Biochemist: An exposed strand edge offers backbone hydrogen bonds, but water competes for them, so a binder must also fit the hydrophobic side chains alongside. That is the problem at this site on the energy transducer TonB from Acinetobacter.

The target is: MLKNLIIFTLFFSLIGCATTKNEIFLDRILGLKTKSILYNGKEYNYIDKGGISFNPWLQLPTIKYDHTLLGNKSSSLIALILIDTEGKVEKVEIVKSSGFTEIDNATIEQVVNTAKSKVWTIKGKPIRFATYQKFVFYPF

The starting minibinder, 64 residues long, is: MEQYALIFQLSPDDLDGKKGTLRLPKDFPKEELEKILEYRKKNDPDFENFKKLYEKVYDEYYGN

Co-folded model of the target and the binder:
Amino acid sequence: MLKNLIIFTLFFSLIGCATTKNEIFLDRILGLKTKSILYNGKEYNYIDKGGISFNPWLQLPTIKYDHTLLGNKSSSLIALILIDTEGKVEKVEIVKSSGFTEIDNATIEQVVNTAKSKVWTIKGKPIRFATYQKFVFYPF
Amino acid sequence: MEQYALIFQLSPDDLDGKKGTLRLPKDFPKEELEKILEYRKKNDPDFENFKKLYEKVYDEYYGN
Repeated sequence: MLKNLIIFTLFFSLIGCATTKNEIFLDRILGLKTKSILYNGKEYNYIDKGGISFNPWLQLPTIKYDHTLLGNKSSSLIALILIDTEGKVEKVEIVKSSGFTEIDNATIEQVVNTAKSKVWTIKGKPIRFATYQKFVFYPF
Repeated sequence: MEQYALIFQLSPDDLDGKKGTLRLPKDFPKEELEKILEYRKKNDPDFENFKKLYEKVYDEYYGN
């Protein structure tokens, strides 16, 4: 009786400690502060302080562009990327345009098509996550 | 001809990107990163800040 209970408890504890390679546990990171934003009635968390170097990406966005659109100067855009509870990019909001509609639109499309995030959790529950990303384009 | 954007992860309190974290794909061509360095050296008044990020990334991705 007692041996079976101990074995079950140990087995349950081992399963409970197992993590997927695709998960990040926000509540276990010391010194991390998060805040939230509301977008279309949904709450998205973002890292306010601490853990800023923590890489959210399983698959980094790959942004290809025609550099001849730029003439002879670099440009950049800033996007707020909204990520659902499964690590899929749900929305890309342009915060600061590159100044070129074609580059802005290509960036949105390619982020949605090529990027995948880790699943972020708080107390074992997947969360929606937001991240600010800057994309820099060179004229070569 | 295809080019690849550089990506910086930003903090919400520094959207100008001065404190951002440069993210590169694993196989980003070293030659392309070096071209970007030379361009920014010529054209970027804040080049010293980018150089620090470049050197850190270079060591992490291509380091000897």

How do they meet?

Structural biologist: All structures and binding effects here are computed predictions, with no experimental measurement behind them. Binder residues 6 to 10 pair with the target strand running from Y132 to V136. The binder's N-terminal loop follows target I63 to Y65, and its first helix covers target Y138 and F140. Each step mutates the template, meaning the best binder so far.

Biochemist: What does L6->Y do in the binder's strand?

Structural biologist: It ranks worse. Like leucine, tyrosine pairs with the backbone of target V136 and rests against Y138, but binder Q3 loses its hydrogen bonds to target Y65 and F140. The different shape may disturb the neighboring loop, and leucine stays.

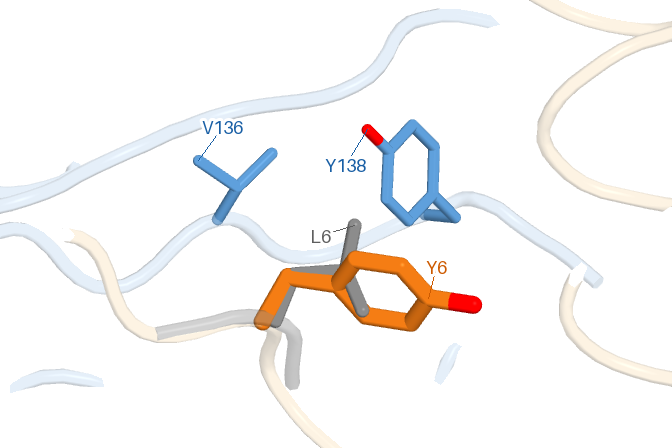
L6->Y beside target V136 and Y138, with the old side chain gray, the new one orange and target residues blue. Here and below, any dashes link polar atoms that lie close in one sampled model; the description keeps to bonds found in a majority of the models.

Biochemist: And E32->R, in the first helix?

Structural biologist: The modelled interface improves. Glutamate has no steady partner, whereas arginine hydrogen-bonds to target Y65 and the backbone of F140. A long, positive donor plausibly suits these oxygen atoms better than an acid does. R32 enters the template.

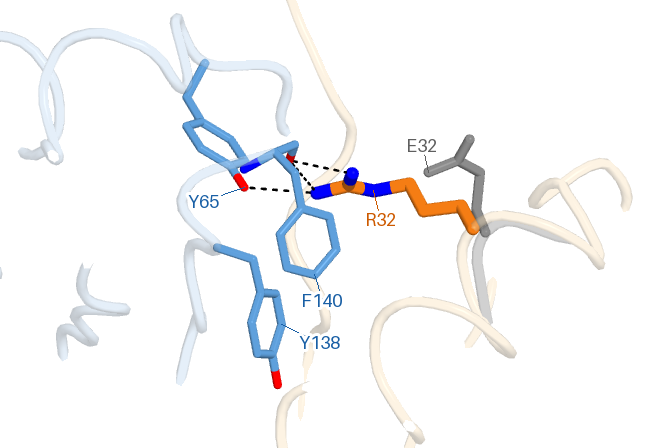
E32->R with target Y65, Y138 and F140.

Biochemist: What about T21->K, in the loop after the strand?

Structural biologist: The rank is about the same. Threonine's hydrogen bond to the backbone of target I52 gives way to a glancing contact, which suggests that bond contributes little. The template keeps T21.

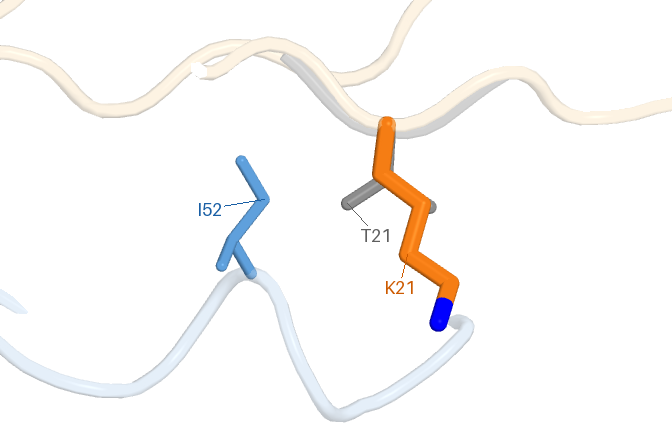
T21->K near target I52.

Biochemist: How does R23->S + Y39->N fare, changing loop and helix together?

Structural biologist: The calculation disfavors it. Binder R23 bonds to the backbone of target I52 and F54 and lies against N55 and L60, while serine only grazes that area. Binder Y39 bonds to the backbone of target S74 and covers Y138 to F140, while asparagine reaches only F140. Both shorter side chains give up contact, so the blame cannot be divided. Neither is kept.

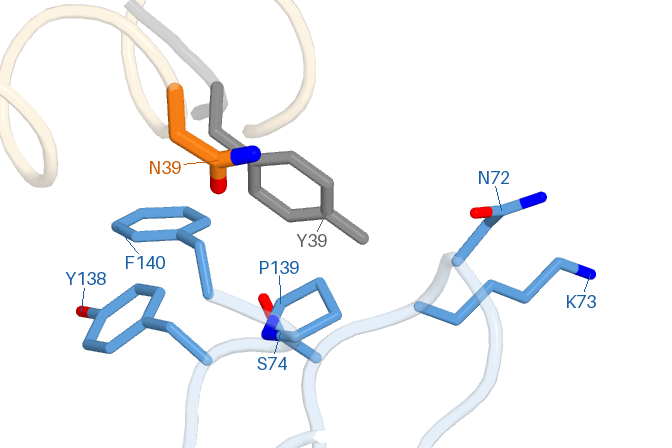
Y39->N with target N72 to S74 and Y138 to F140.

Biochemist: What happens with L6->W + L15->A, in the strand and the following loop?

Structural biologist: That design is expected to be a much weaker binder and is dropped. Tryptophan keeps the strand pairing and touches target V136 and Y138, but alanine gives up leucine's contact with target Y132. Binder E2 and A5 lose contact with target Y65, and binder D13 approaches the like-charged target D48. Either mutation could be responsible.

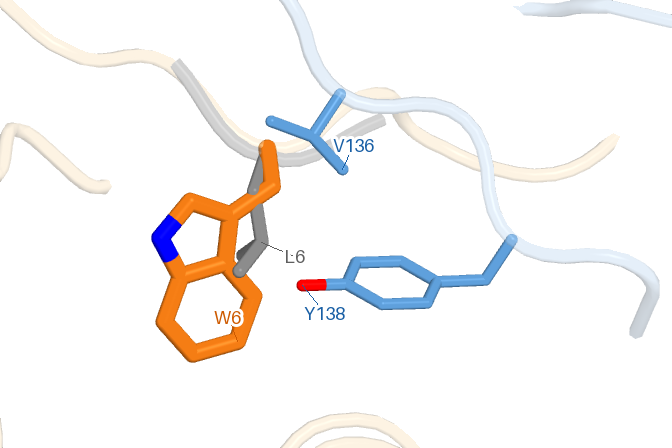
L6->W beside target V136 and Y138.

Biochemist: And L6->K alone?

Structural biologist: It ranks far worse. The prediction gives no reliable placement for the binder, so there are no new contacts to interpret. Putting a charge where leucine meets the ring of target Y138 is probably costly.

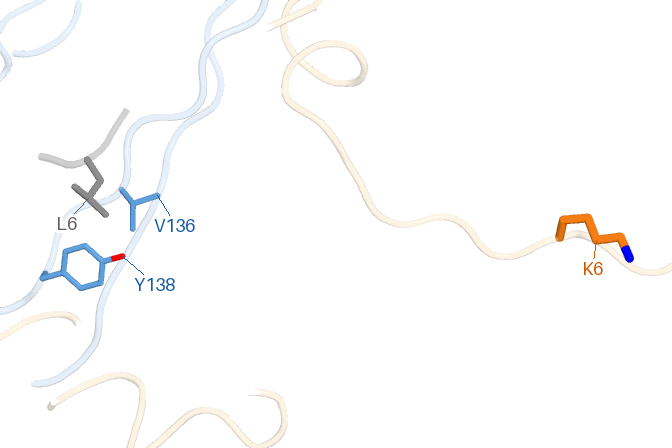
L6->K laid onto the template's pose, with target V136 and Y138.

Biochemist: What does I7->K do, one position along the strand?

Structural biologist: The modelled interface deteriorates, so I7 stays. Lysine retains isoleucine's contacts with target L60, P61 and F135 and adds a hydrogen bond to Q133. That bond probably fails to repay the cost of stripping water from a charge in a hydrophobic patch.

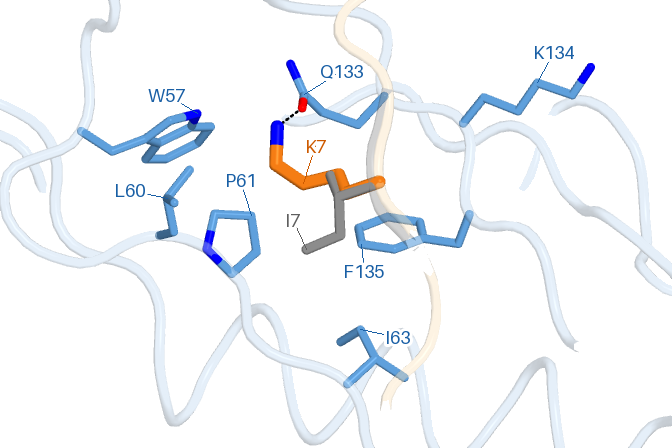
I7->K among target L60, P61, Q133 and F135.

Biochemist: How about the loop mutation G17->Q?

Structural biologist: By the score it is level with the template, and is not adopted. Glycine hardly reaches target K134, while glutamine lies against it and forms a hydrogen bond. Binder R23 meanwhile loses its bond to target I52, perhaps offsetting the gain.

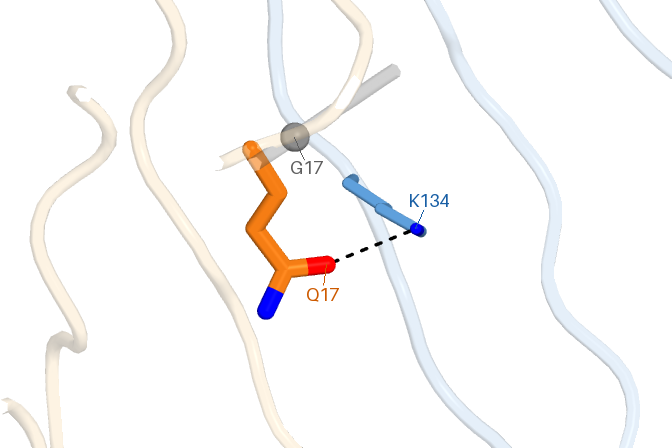
G17->Q beside target K134.

Biochemist: And Y39->W, in the first helix?

Structural biologist: The calculation has no real preference, so tyrosine remains. Tryptophan covers the same target residues, S74 and Y138 to F140, without the hydrogen bond to S74. Aromatic coverage may matter more here than the hydroxyl.

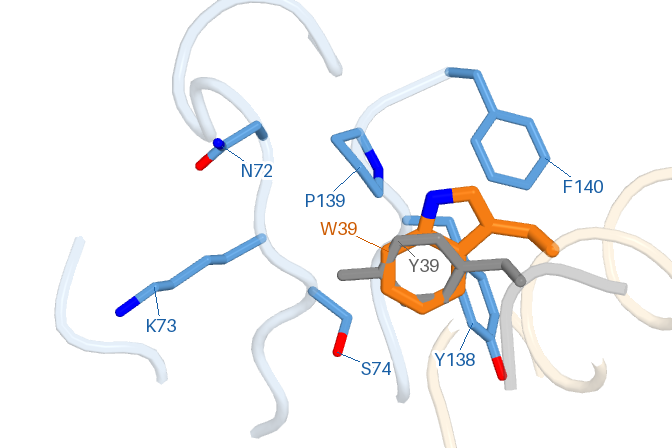
Y39->W with target S74 and Y138 to F140.

Biochemist: What about M1->L, at the N-terminus?

Structural biologist: Predicted binding is essentially unchanged, and M1 stays. Either side chain only brushes target Y65, D66 and H67, leaving little to gain or lose.

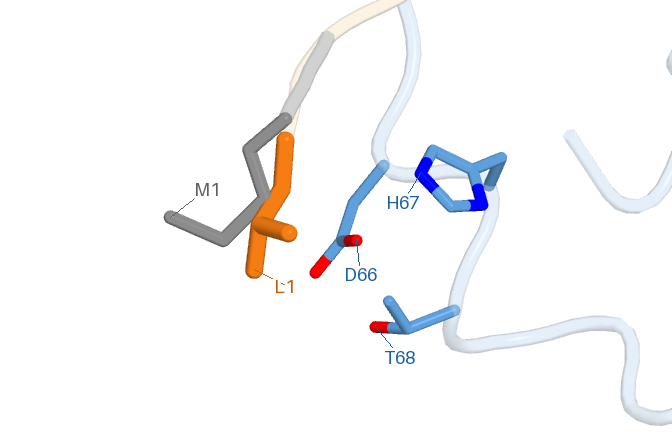
M1->L near target D66, H67 and T68.

Biochemist: What comes of A5->W, just before the strand?

Structural biologist: It is far inferior by the score. Alanine pairs with the backbone of target I63 and nestles against I63, Y65 and F137. Tryptophan reaches target P61, T62 and F135, but that backbone bond disappears, as does the one between binder Q3 and target Y65. The large ring seems to pry the chains apart, and alanine is retained.

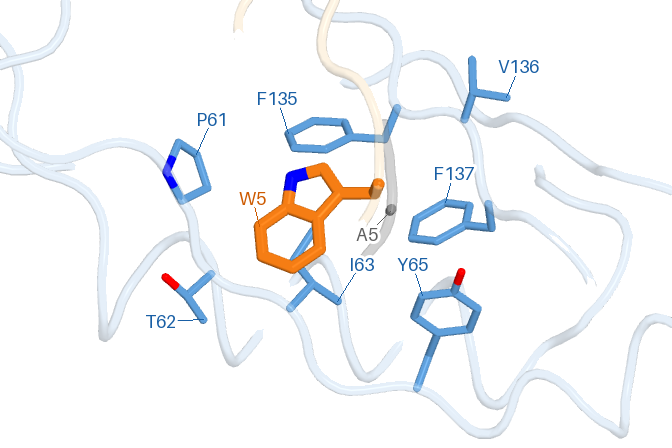
A5->W among target P61 to I63, Y65, F135 and F137.

Biochemist: How does L10->I + P25->E do, both in loop positions?

Structural biologist: The calculation favors the pair, and both join the template. Isoleucine keeps leucine's backbone bond to target Y132 and its contacts with I78, Y132 and K134, adding Q133. Glutamate trades proline's contact with target L60 for a hydrogen bond to T62. Binder S11 and D13 also gain bonds to the backbone of target G50 and D48, though binder R23 loses one to I52. Beta branching may suit the extended chain, and a carboxylate suits a hydroxyl partner, but this step isolates neither effect.

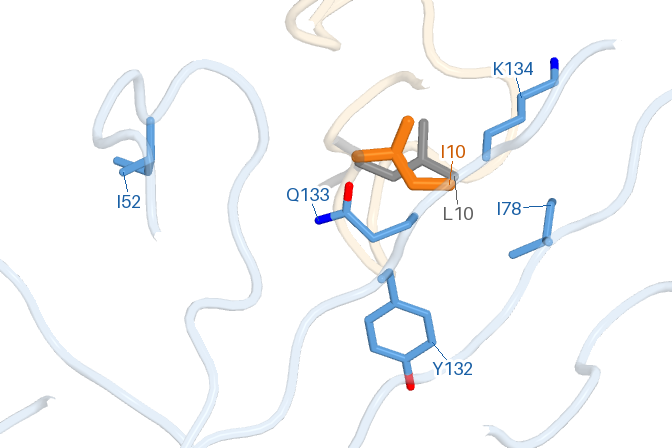
L10->I with target I52, I78 and Y132 to K134.

Biochemist: And L6->I + R32->H, in strand and helix?

Structural biologist: This ranks worse and is set aside. Isoleucine preserves leucine's contacts and adds packing against target V136. Histidine touches target F140 but lacks arginine's hydrogen bonds to Y65 and F140. Its shorter reach is a plausible cause, though the new shape at binder position 6 may also count.

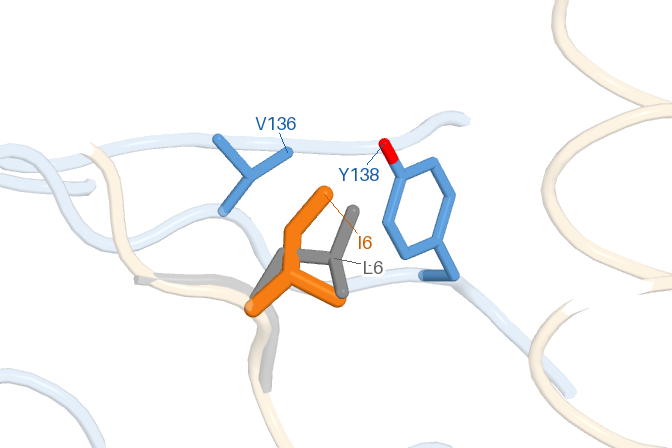
L6->I beside target V136 and Y138.

Biochemist: What about K19->G + F47->Y, in the long loop and second helix?

Structural biologist: A weaker binder is predicted, so the template stands. Binder K19 lies against target G50 and pairs with the backbone of G51. Glycine holds neither contact, and binder S11 also lets go of target K49 and G50. A more flexible loop could explain this. Binder position 47 has no steady target contact either way, but an effect through the fold remains possible.

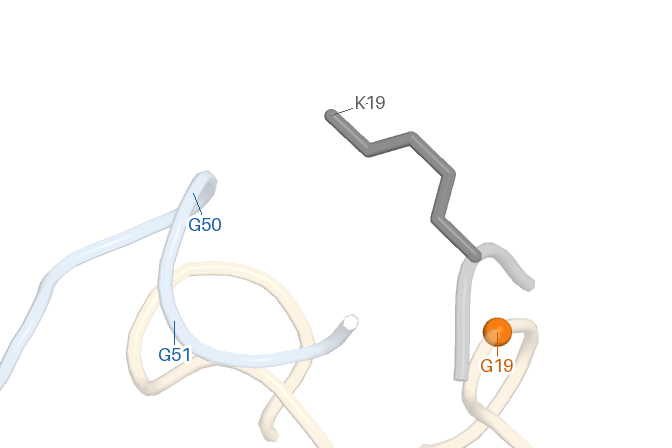
K19->G near target G50 and G51.

Biochemist: What does L22->I do in that loop?

Structural biologist: It is superior by the score and becomes the template. Neither residue makes steady contact with the target, so the contacts do not explain the gain.

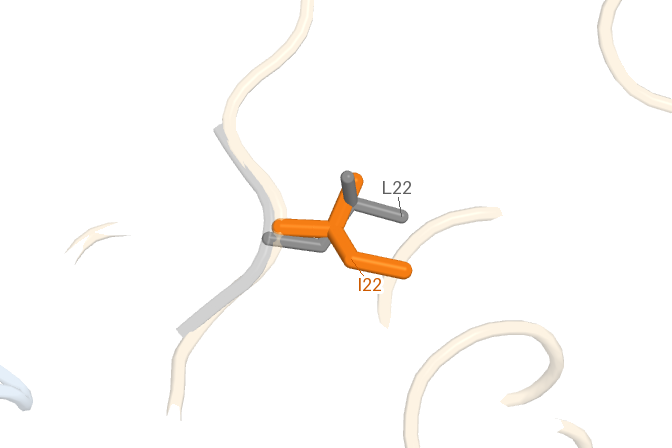
L22->I, with no target residue close enough to be drawn.

Biochemist: And Y4->F, in the N-terminal loop?

Structural biologist: The ranking hardly moves, and Y4 stays. Both rings rest against target K64, suggesting that the hydroxyl is dispensable. A backbone bond appears between binder K19 and target G51 without evident benefit.

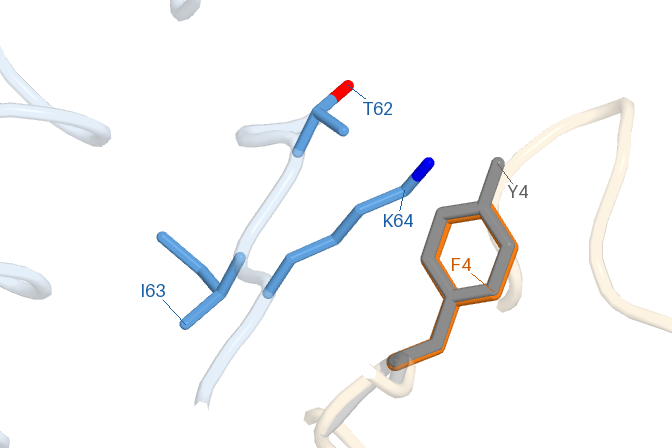
Y4->F with target T62, I63 and K64.

Biochemist: Which design ranks best overall?

Structural biologist: The one carrying L10->I + L22->I + P25->E + E32->R. It ranks far better than the start, and its interface is predicted with confidence.

Its sequence is: MEQYALIFQISPDDLDGKKGTIRLEKDFPKERLEKILEYRKKNDPDFENFKKLYEKVYDEYYGN

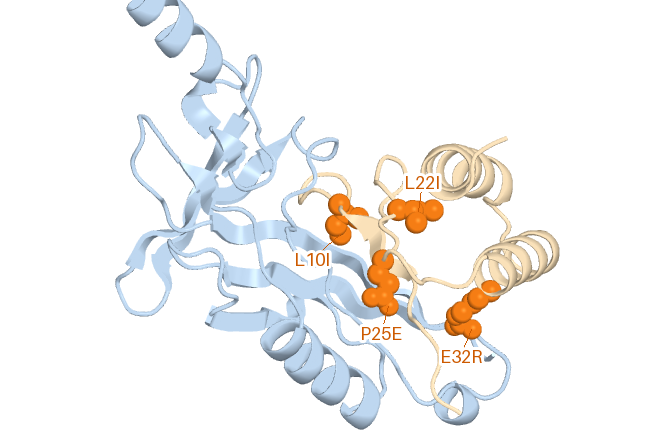
The final complex, with the target pale blue, the binder pale orange and side chains that differ from the start as orange spheres.

Biochemist: So what does this target want from a binder?

Structural biologist: The predictions favor backbone pairing supported by closely fitting side chains. Binder Q3 and A5 pair with target Y65 and I63, while binder L6, F8 and I10 pair with target V136, K134 and Y132. Along that stretch of the binder, they favor a small residue at 5, leucine at 6, and branched hydrophobic residues at 7 and 10.

Around that core, they favor arginine at binder position 32, reaching target Y65 and F140, and accept either tyrosine or tryptophan at 39, over target Y138 to F140. In the binder's loop, I22 is preferred for reasons unseen, and E25 is supported only together with I10. Binder L15, K19 and R23 seem worth keeping, although that evidence comes from paired mutations.

The things to avoid, by these predictions, are large rings at binder positions 5 and 6, lysine at 6 or 7, and probably shortening the side chains that reach the target's loops. An added contact does not guarantee a better rank, especially if it buries a charge or costs a backbone hydrogen bond.